The target was a response regulatory domain-containing protein: METGTAQQRITLAFINDNSPILDLNCDNLVASGLEVLFRSENIEDGLSQLSALKELPKVCIIDLDFYNKNVLVQLQKLRTQYPTIKLIAHSDIDTEKTVKSLLEIGFAGYLLIGSDADDFRKAIEVATK

The starting antibody Fv, numbered sequentially along each chain, was: VH: QVQLVQSGAEVKKPGASVKVSCKASGYTFTVYYMHWVRQAPGQGLEWMGYIIPDNGDTNYHQNFKDRVTMTRDTSISTAYMELSRLRSDDTAVYYCARDYPPGTEPAIFSPWGQGTTVTVSS VL: DIVMSQSPSSLSASVGDRVTITCKSSQSIYDLLIKLAAYAWYQQKPGKSPKLLIYWTSYRASGVPDRFSGSGSGTDFTLTISSLQPEDFATYYCQQGYSGVTFGQGTKLEIK

Modelled complex:
């Protein structure tokens, strides 16, 4: 006998989404029952779209370019303005210094470029547990 | 500069309730989770749960789920922990502790409040 | 809950000694998504609240002296004090923060 529980729909946003590879991962995540609220091309547009939402996404997946020194400032702004959103990084750089910086900002997870939809699902599950 | 200041010691009888306050200063209260941890005399640390001050969501350890209520008042940067149906083995020092860095689960605690001694005796 | 088994429960040592406190988790808590395990070590002196010493297994908290270091992998984690000072006599707790929060039972470090 299955007891009734409120089914929690996990909602996502993709921020700074400049990779065609993310199209496939996004499609697969939607097919698996997750909801994508928006995809933004940069962090500033992501902040603008977040401010317009009635209900915030549970998780933001943020494609990071660490060659841009302004990115950490933008991430700190996002963290401070939206403390309940779980943040997952997607990046090609995973040095110890970079990972420490993300953790100190308050990131719950990290995905390397080349991660597949199963990797994204696992990251989302860990961040929302 | 970052501080958590707790309410004073309490003496209660079995069956009563206690509500401990934790006032935060020196940081943006709504950005960091607030945890509660207790320590019985001569014993180790026991995690009770947390509250997310921004939206009021809570997560309680199973051992306390039926008896604990965590709340907050963001206008005065204060978190509260209420424990009901007190027993003598609830005698302990109760700490609030800020989750650092912000927005993370699992937790690392810095700083801790000074502690609130709750004594449950007939 | 993940059980944290801390050893020894107590330890007598002299000023200047090197001491090591170990902690074992009942499960590996290394997460593929986070490159560092979410282990911490706390110091608690009698009548005082705990103080963070080490976070994410090996990072010293602000203001913690260089003689404190943490290490570990898989299920085994250690706190090392390289040259014990008088102010280091205290109780030490490990903590996992990956799946809920659990603390080790504590290690009381006493003056020999």

Every structure and outcome described here came from computation, and none was measured.

## Candidate 1: CDR-H3

For heavy P101D with heavy G103W, predicted binding moved downward from the starting design, which remained the reference. P101 had rested against target L103 and E104, while G103 had grazed target R79, P83, K86 and G106. The candidate could not be placed reliably. A negative charge near E104 or a bulky ring replacing glycine could each have been responsible.

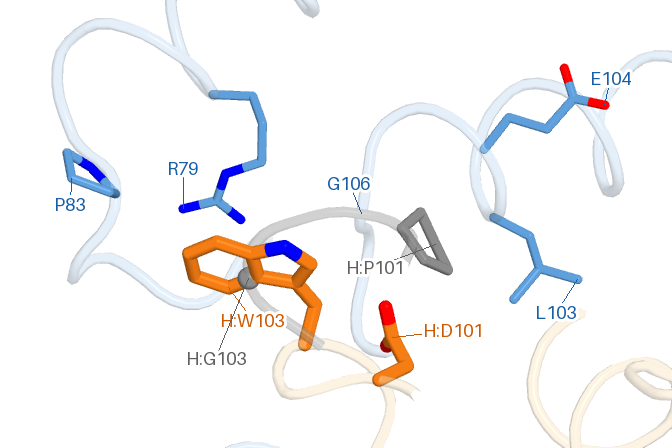
Heavy P101D and G103W near target R79, L103 and E104, with old side chains gray, new ones orange and target residues blue. Throughout, dashed lines are the polar contacts of just the one model drawn; only those that persist from model to model count as bonds in the text.

## Candidate 2: CDR-H3 and CDR-L2

The candidate with heavy E105L and light Y59A was modelled as about equivalent to the reference, which stayed. E105 had only brushed target K86 and K129, whereas leucine packed against target A108 and V126. Alanine gave up Y59's hydrogen bond to target E96 and its packing on target K100. Gains and losses may have cancelled.

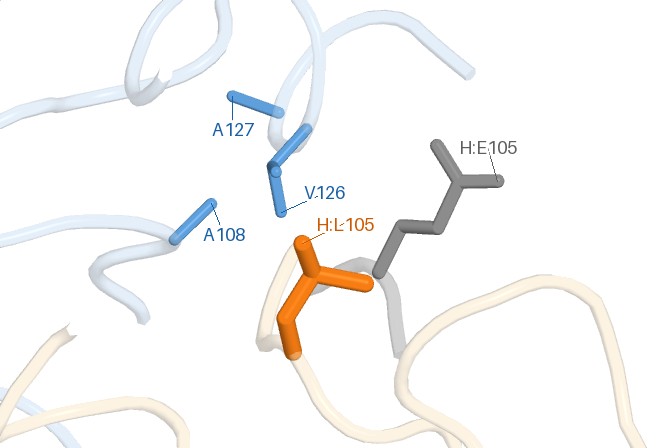
Heavy E105L near target A108, V126 and A127, with the old binder laid onto the new pose.

## Candidate 3: CDR-H3

Compared with the reference, the binder carrying heavy P106K showed a large gain in predicted affinity and became the new reference. Proline had made no consistent contact. Lysine lay against target A108 and hydrogen-bonded to its backbone, probably because its long side chain could bring a donor to the carbonyl. Neighbours also engaged: heavy E105 formed a salt bridge with target K86, and heavy Y100 met target E104.

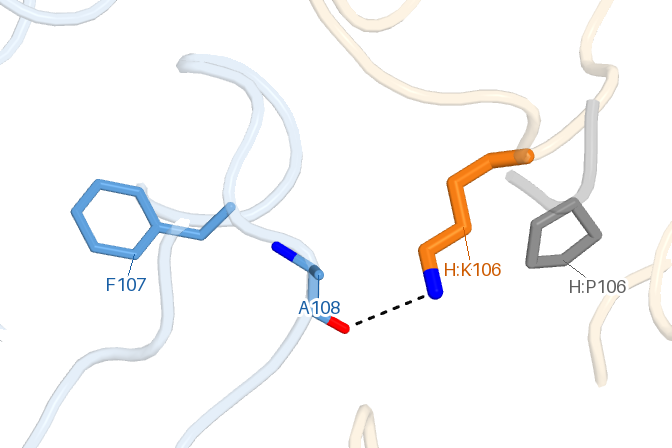
Heavy P106K beside target F107 and A108.

## Candidate 4: CDR-H3

Following heavy P102L and K106R, the binder was expected to bind far less tightly, and neither was kept. P102 had nestled against target R79, I105 and G106, and K106 had bonded to the target A108 backbone. No dependable pose emerged. Leucine may have altered the loop's shape, or arginine's broader tip may have fitted poorly.

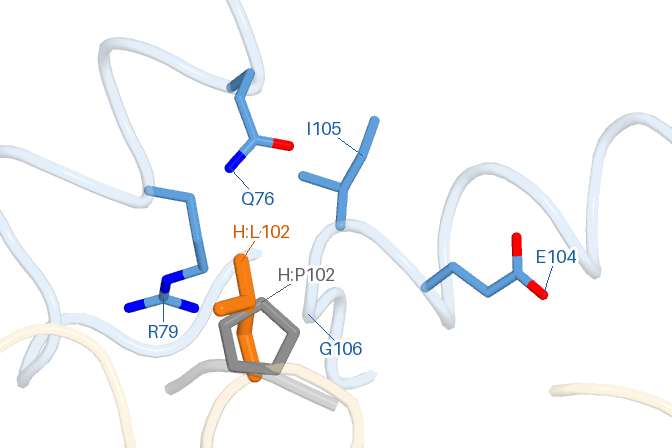
Heavy P102L among target R79, E104, I105 and G106.

## Candidate 5: CDR-H1 and CDR-H3

With heavy Y33D and Y100Q, the direction of predicted binding was steeply downward, so the reference stood. Y33 had lightly touched target P83 and K86, and Y100 had leaned on target E104. The candidate's placement was uncertain. These modest contacts hardly explained so large a loss, though either ring might have supported the binder's own loops.

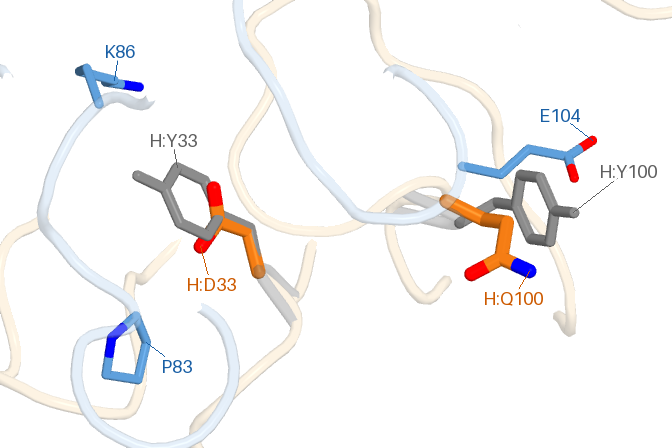
Heavy Y33D and Y100Q near target P83, K86 and E104, with the candidate laid onto the reference pose.

## Candidate 6: CDR-H3 and CDR-L1

The candidate with heavy P101N and light L32S behaved as an improved binder in the prediction and became the reference. Where proline had skimmed target L103, asparagine packed against it and hydrogen-bonded to its backbone, using a donor that proline lacks. Light position 32 went from no stable contact to a faint one with target V126. The new bond plausibly helped, but neither substitution was tested alone.

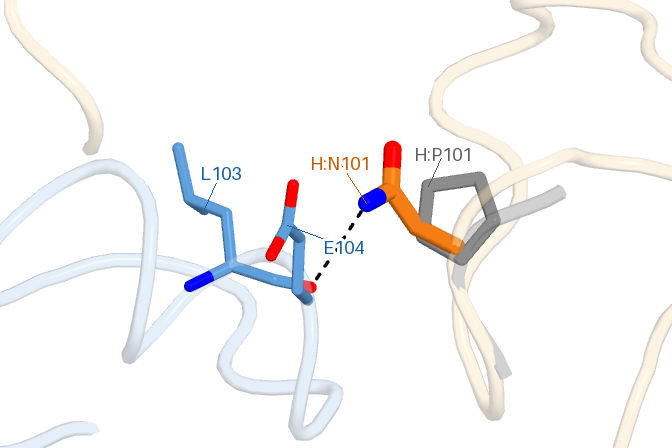
Heavy P101N beside target L103 and E104.

## Candidate 7: CDR-H3 and CDR-L2

Relative to the reference, the binder carrying heavy N101Y and light R60W showed essentially no change in computed affinity and was not adopted. Tyrosine lost asparagine's bond to the target L103 backbone but lay across target L103 and E104, so broader packing may have compensated. R60 had scarcely reached target K100, and tryptophan found no lasting partner.

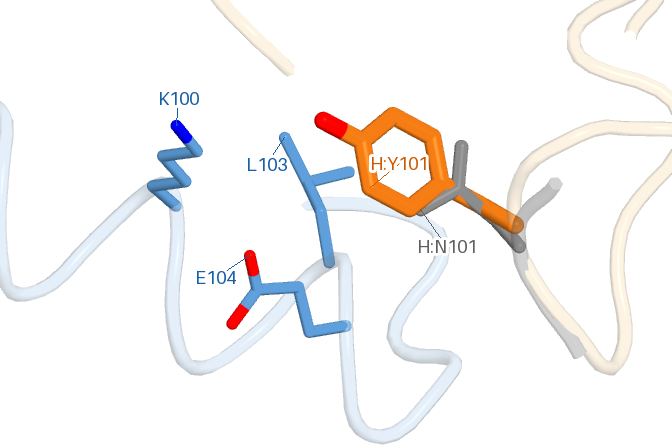
Heavy N101Y near target K100, L103 and E104.

## Candidate 8: CDR-H3

After heavy P102S, the binder was predicted to hold the target far less tightly, and proline was retained. It had fitted against target R79, E104, I105 and G106, whereas serine yielded no trustworthy pose. This single substitution suggested that the ring supplied both a packing surface and a restrained backbone, consistent with the loss in the candidate containing heavy P102L.

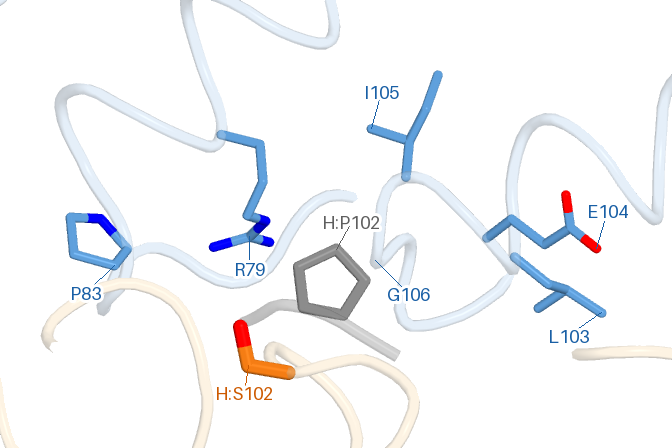
Heavy P102S among target R79, E104, I105 and G106.

## Candidate 9: CDR-L1

For light L33Q with light I34L, predicted binding went sharply downward, and both were dropped. L33 had packed against target A108, A123, V126 and A127. Glutamine kept the backbone-to-backbone hydrogen bond with target Y110 but lost A108 and A127. Light position 34 kept target L103 and added A108 and G109, while light K35 lost its bond to the Y110 backbone. A polar amide on a nonpolar patch was a likely, but unisolated, cause.

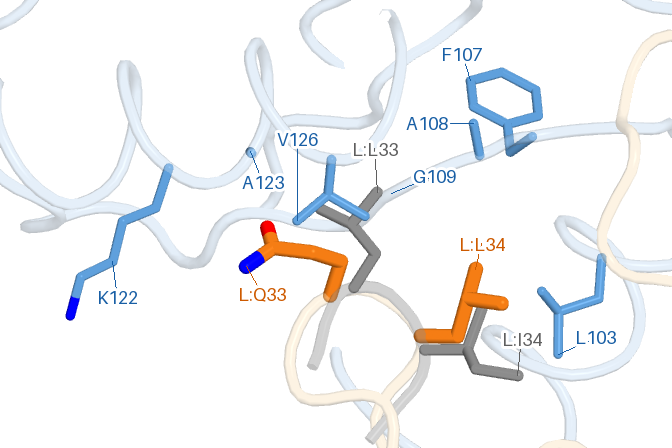
Light L33Q and I34L near target L103, A108, A123 and V126.

## Candidate 10: CDR-H2 and CDR-L2

The candidate with heavy I52N and light W56F was modelled as a stronger binder and took over as the reference. Isoleucine had made marginal contact with target T84. Asparagine hydrogen-bonded to it, as heavy D54 now also did. Phenylalanine preserved tryptophan's packing on target L103, and light Y59 gained target V99. Polar partners probably suited T84, although the smaller ring may have contributed too.

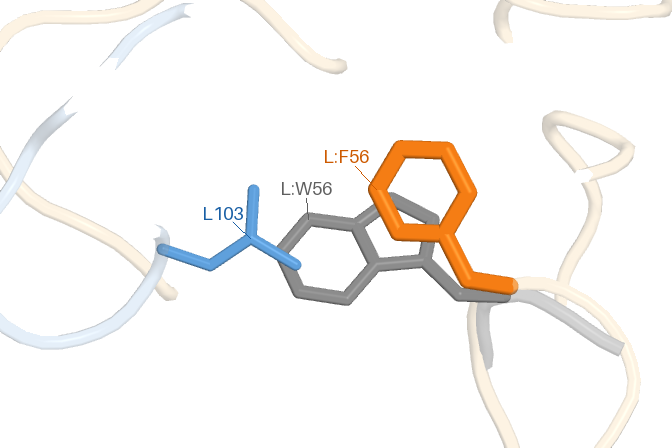
Light W56F beside target L103.

## Candidate 11: CDR-L1

Against the reference, the binder carrying light L33Y showed a large loss of predicted affinity and was set aside. Tyrosine kept the backbone bond with target Y110 and contact with target A123 and V126, but traded A108 and A127 for K122. Heavy K106 also lost its hold on target A108, and heavy N101 its packing on target L103. The ring seemed too large for leucine's site, with effects reaching CDR-H3.

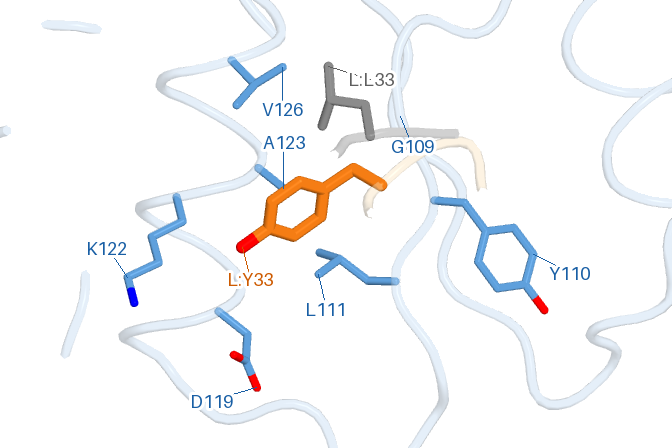
Light L33Y near target Y110, K122, A123 and V126.

## Candidate 12: CDR-H3 and CDR-L2

Following heavy N101F and light R60Q, the binder was expected to bind about as tightly as the reference, which remained. Phenylalanine extended asparagine's packing on target L103 to E104, as tyrosine had done. R60 had by now made a hydrogen bond through its backbone to target K100, which glutamine merely grazed. Heavy position 101 again appeared to accept a ring.

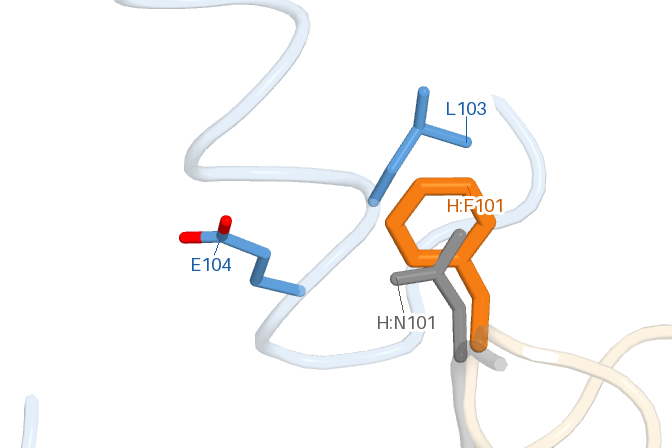
Heavy N101F beside target L103 and E104.

## Candidate 13: CDR-H1 and CDR-H3

With heavy V31T and T104I, computed binding shifted downward, and neither was carried forward. Threonine kept valine's contacts with target T80 and P83, while isoleucine kept target A108 and added F107. Elsewhere, CDR-H3 gained hydrogen bonds, but light I34 lost target G109 and light Y59 lost target V99. The contacts did not clearly explain the decline.

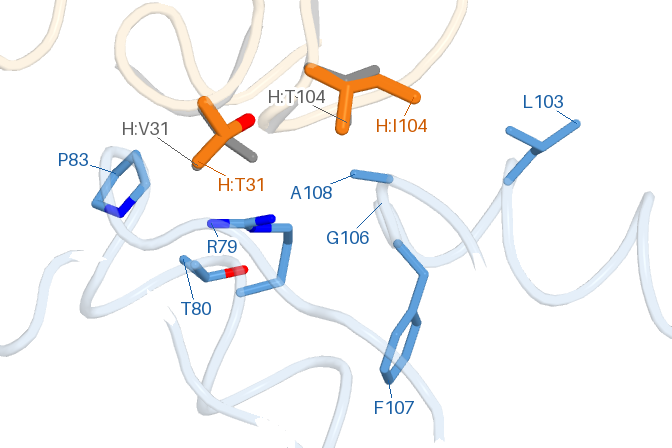
Heavy V31T and T104I near target T80, P83, F107 and A108.

## Candidate 14: CDR-H2 and CDR-L2

The candidate with heavy D54M and light S58N behaved as a weaker binder in the prediction and was discarded. Methionine lay against target P83 and T84 but lost aspartate's hydrogen bond to T84, and the bond from heavy N52 also vanished. Light position 58 lost a glancing contact with target E96. Depriving T84 of polar partners seemed the likelier cause.

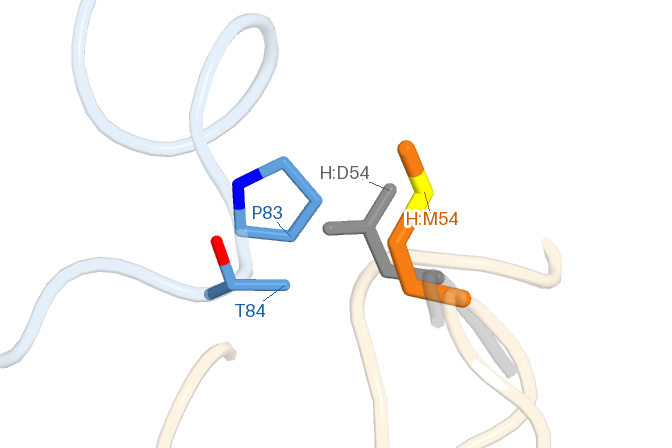
Heavy D54M beside target P83 and T84.

## Candidate 15: CDR-L2

In comparison with the reference, the binder carrying light F56Y showed about the same predicted affinity, so phenylalanine stayed. Both rings rested on target L103, and the added hydroxyl found no target partner. Light I34 lost contact with target G109 at no evident cost.

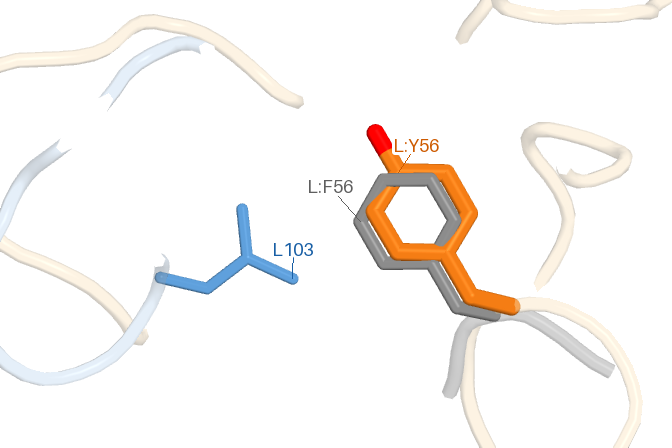
Light F56Y beside target L103.

## What the predictions favored

The best design overall was candidate 10: VH: QVQLVQSGAEVKKPGASVKVSCKASGYTFTVYYMHWVRQAPGQGLEWMGYINPDNGDTNYHQNFKDRVTMTRDTSISTAYMELSRLRSDDTAVYYCARDYNPGTEKAIFSPWGQGTTVTVSS VL: DIVMSQSPSSLSASVGDRVTITCKSSQSIYDSLIKLAAYAWYQQKPGKSPKLLIYFTSYRASGVPDRFSGSGSGTDFTLTISSLQPEDFATYYCQQGYSGVTFGQGTKLEIK

It carried heavy I52N, P101N and P106K with light L32S and W56F. Its interface was modelled with confidence, and its predicted binding ranked far above the start.

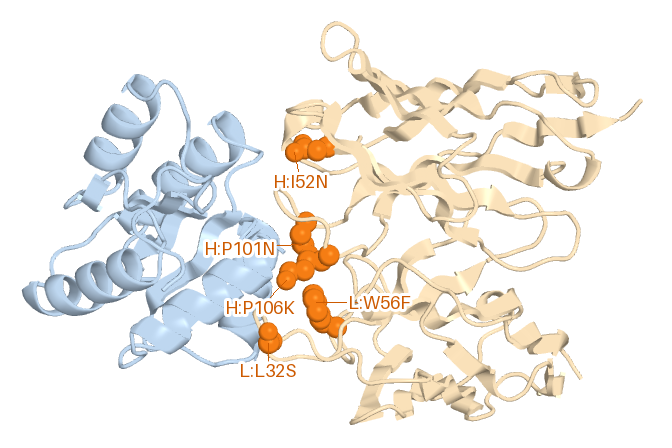
The final complex, with the target pale blue, the binder pale orange and side chains that differ from the start as orange spheres.

The clearest preferences came from single substitutions. The predictions favored proline at heavy 102 against target R79 and E104 to G106, lysine at heavy 106 reaching the target A108 backbone, and leucine at light 33 on the nonpolar patch of target A108, A123, V126 and A127.

Paired substitutions suggested hydrogen-bonding side chains at heavy 52 and 54 for target T84. Beside target L103, light 56 suited phenylalanine or tyrosine, and heavy 101 accepted asparagine or an aromatic ring. Heavy Y33 and E105 gave target K86 polar and acidic partners.

The predictions disfavored replacing heavy P102, or putting a polar or bulky residue at light 33. They also disfavored, as pairs, heavy P101D with G103W, Y33D with Y100Q, and V31T with T104I. Extra packing alone did not reliably improve predicted binding, whereas every improvement came with a new side-chain hydrogen bond to the target.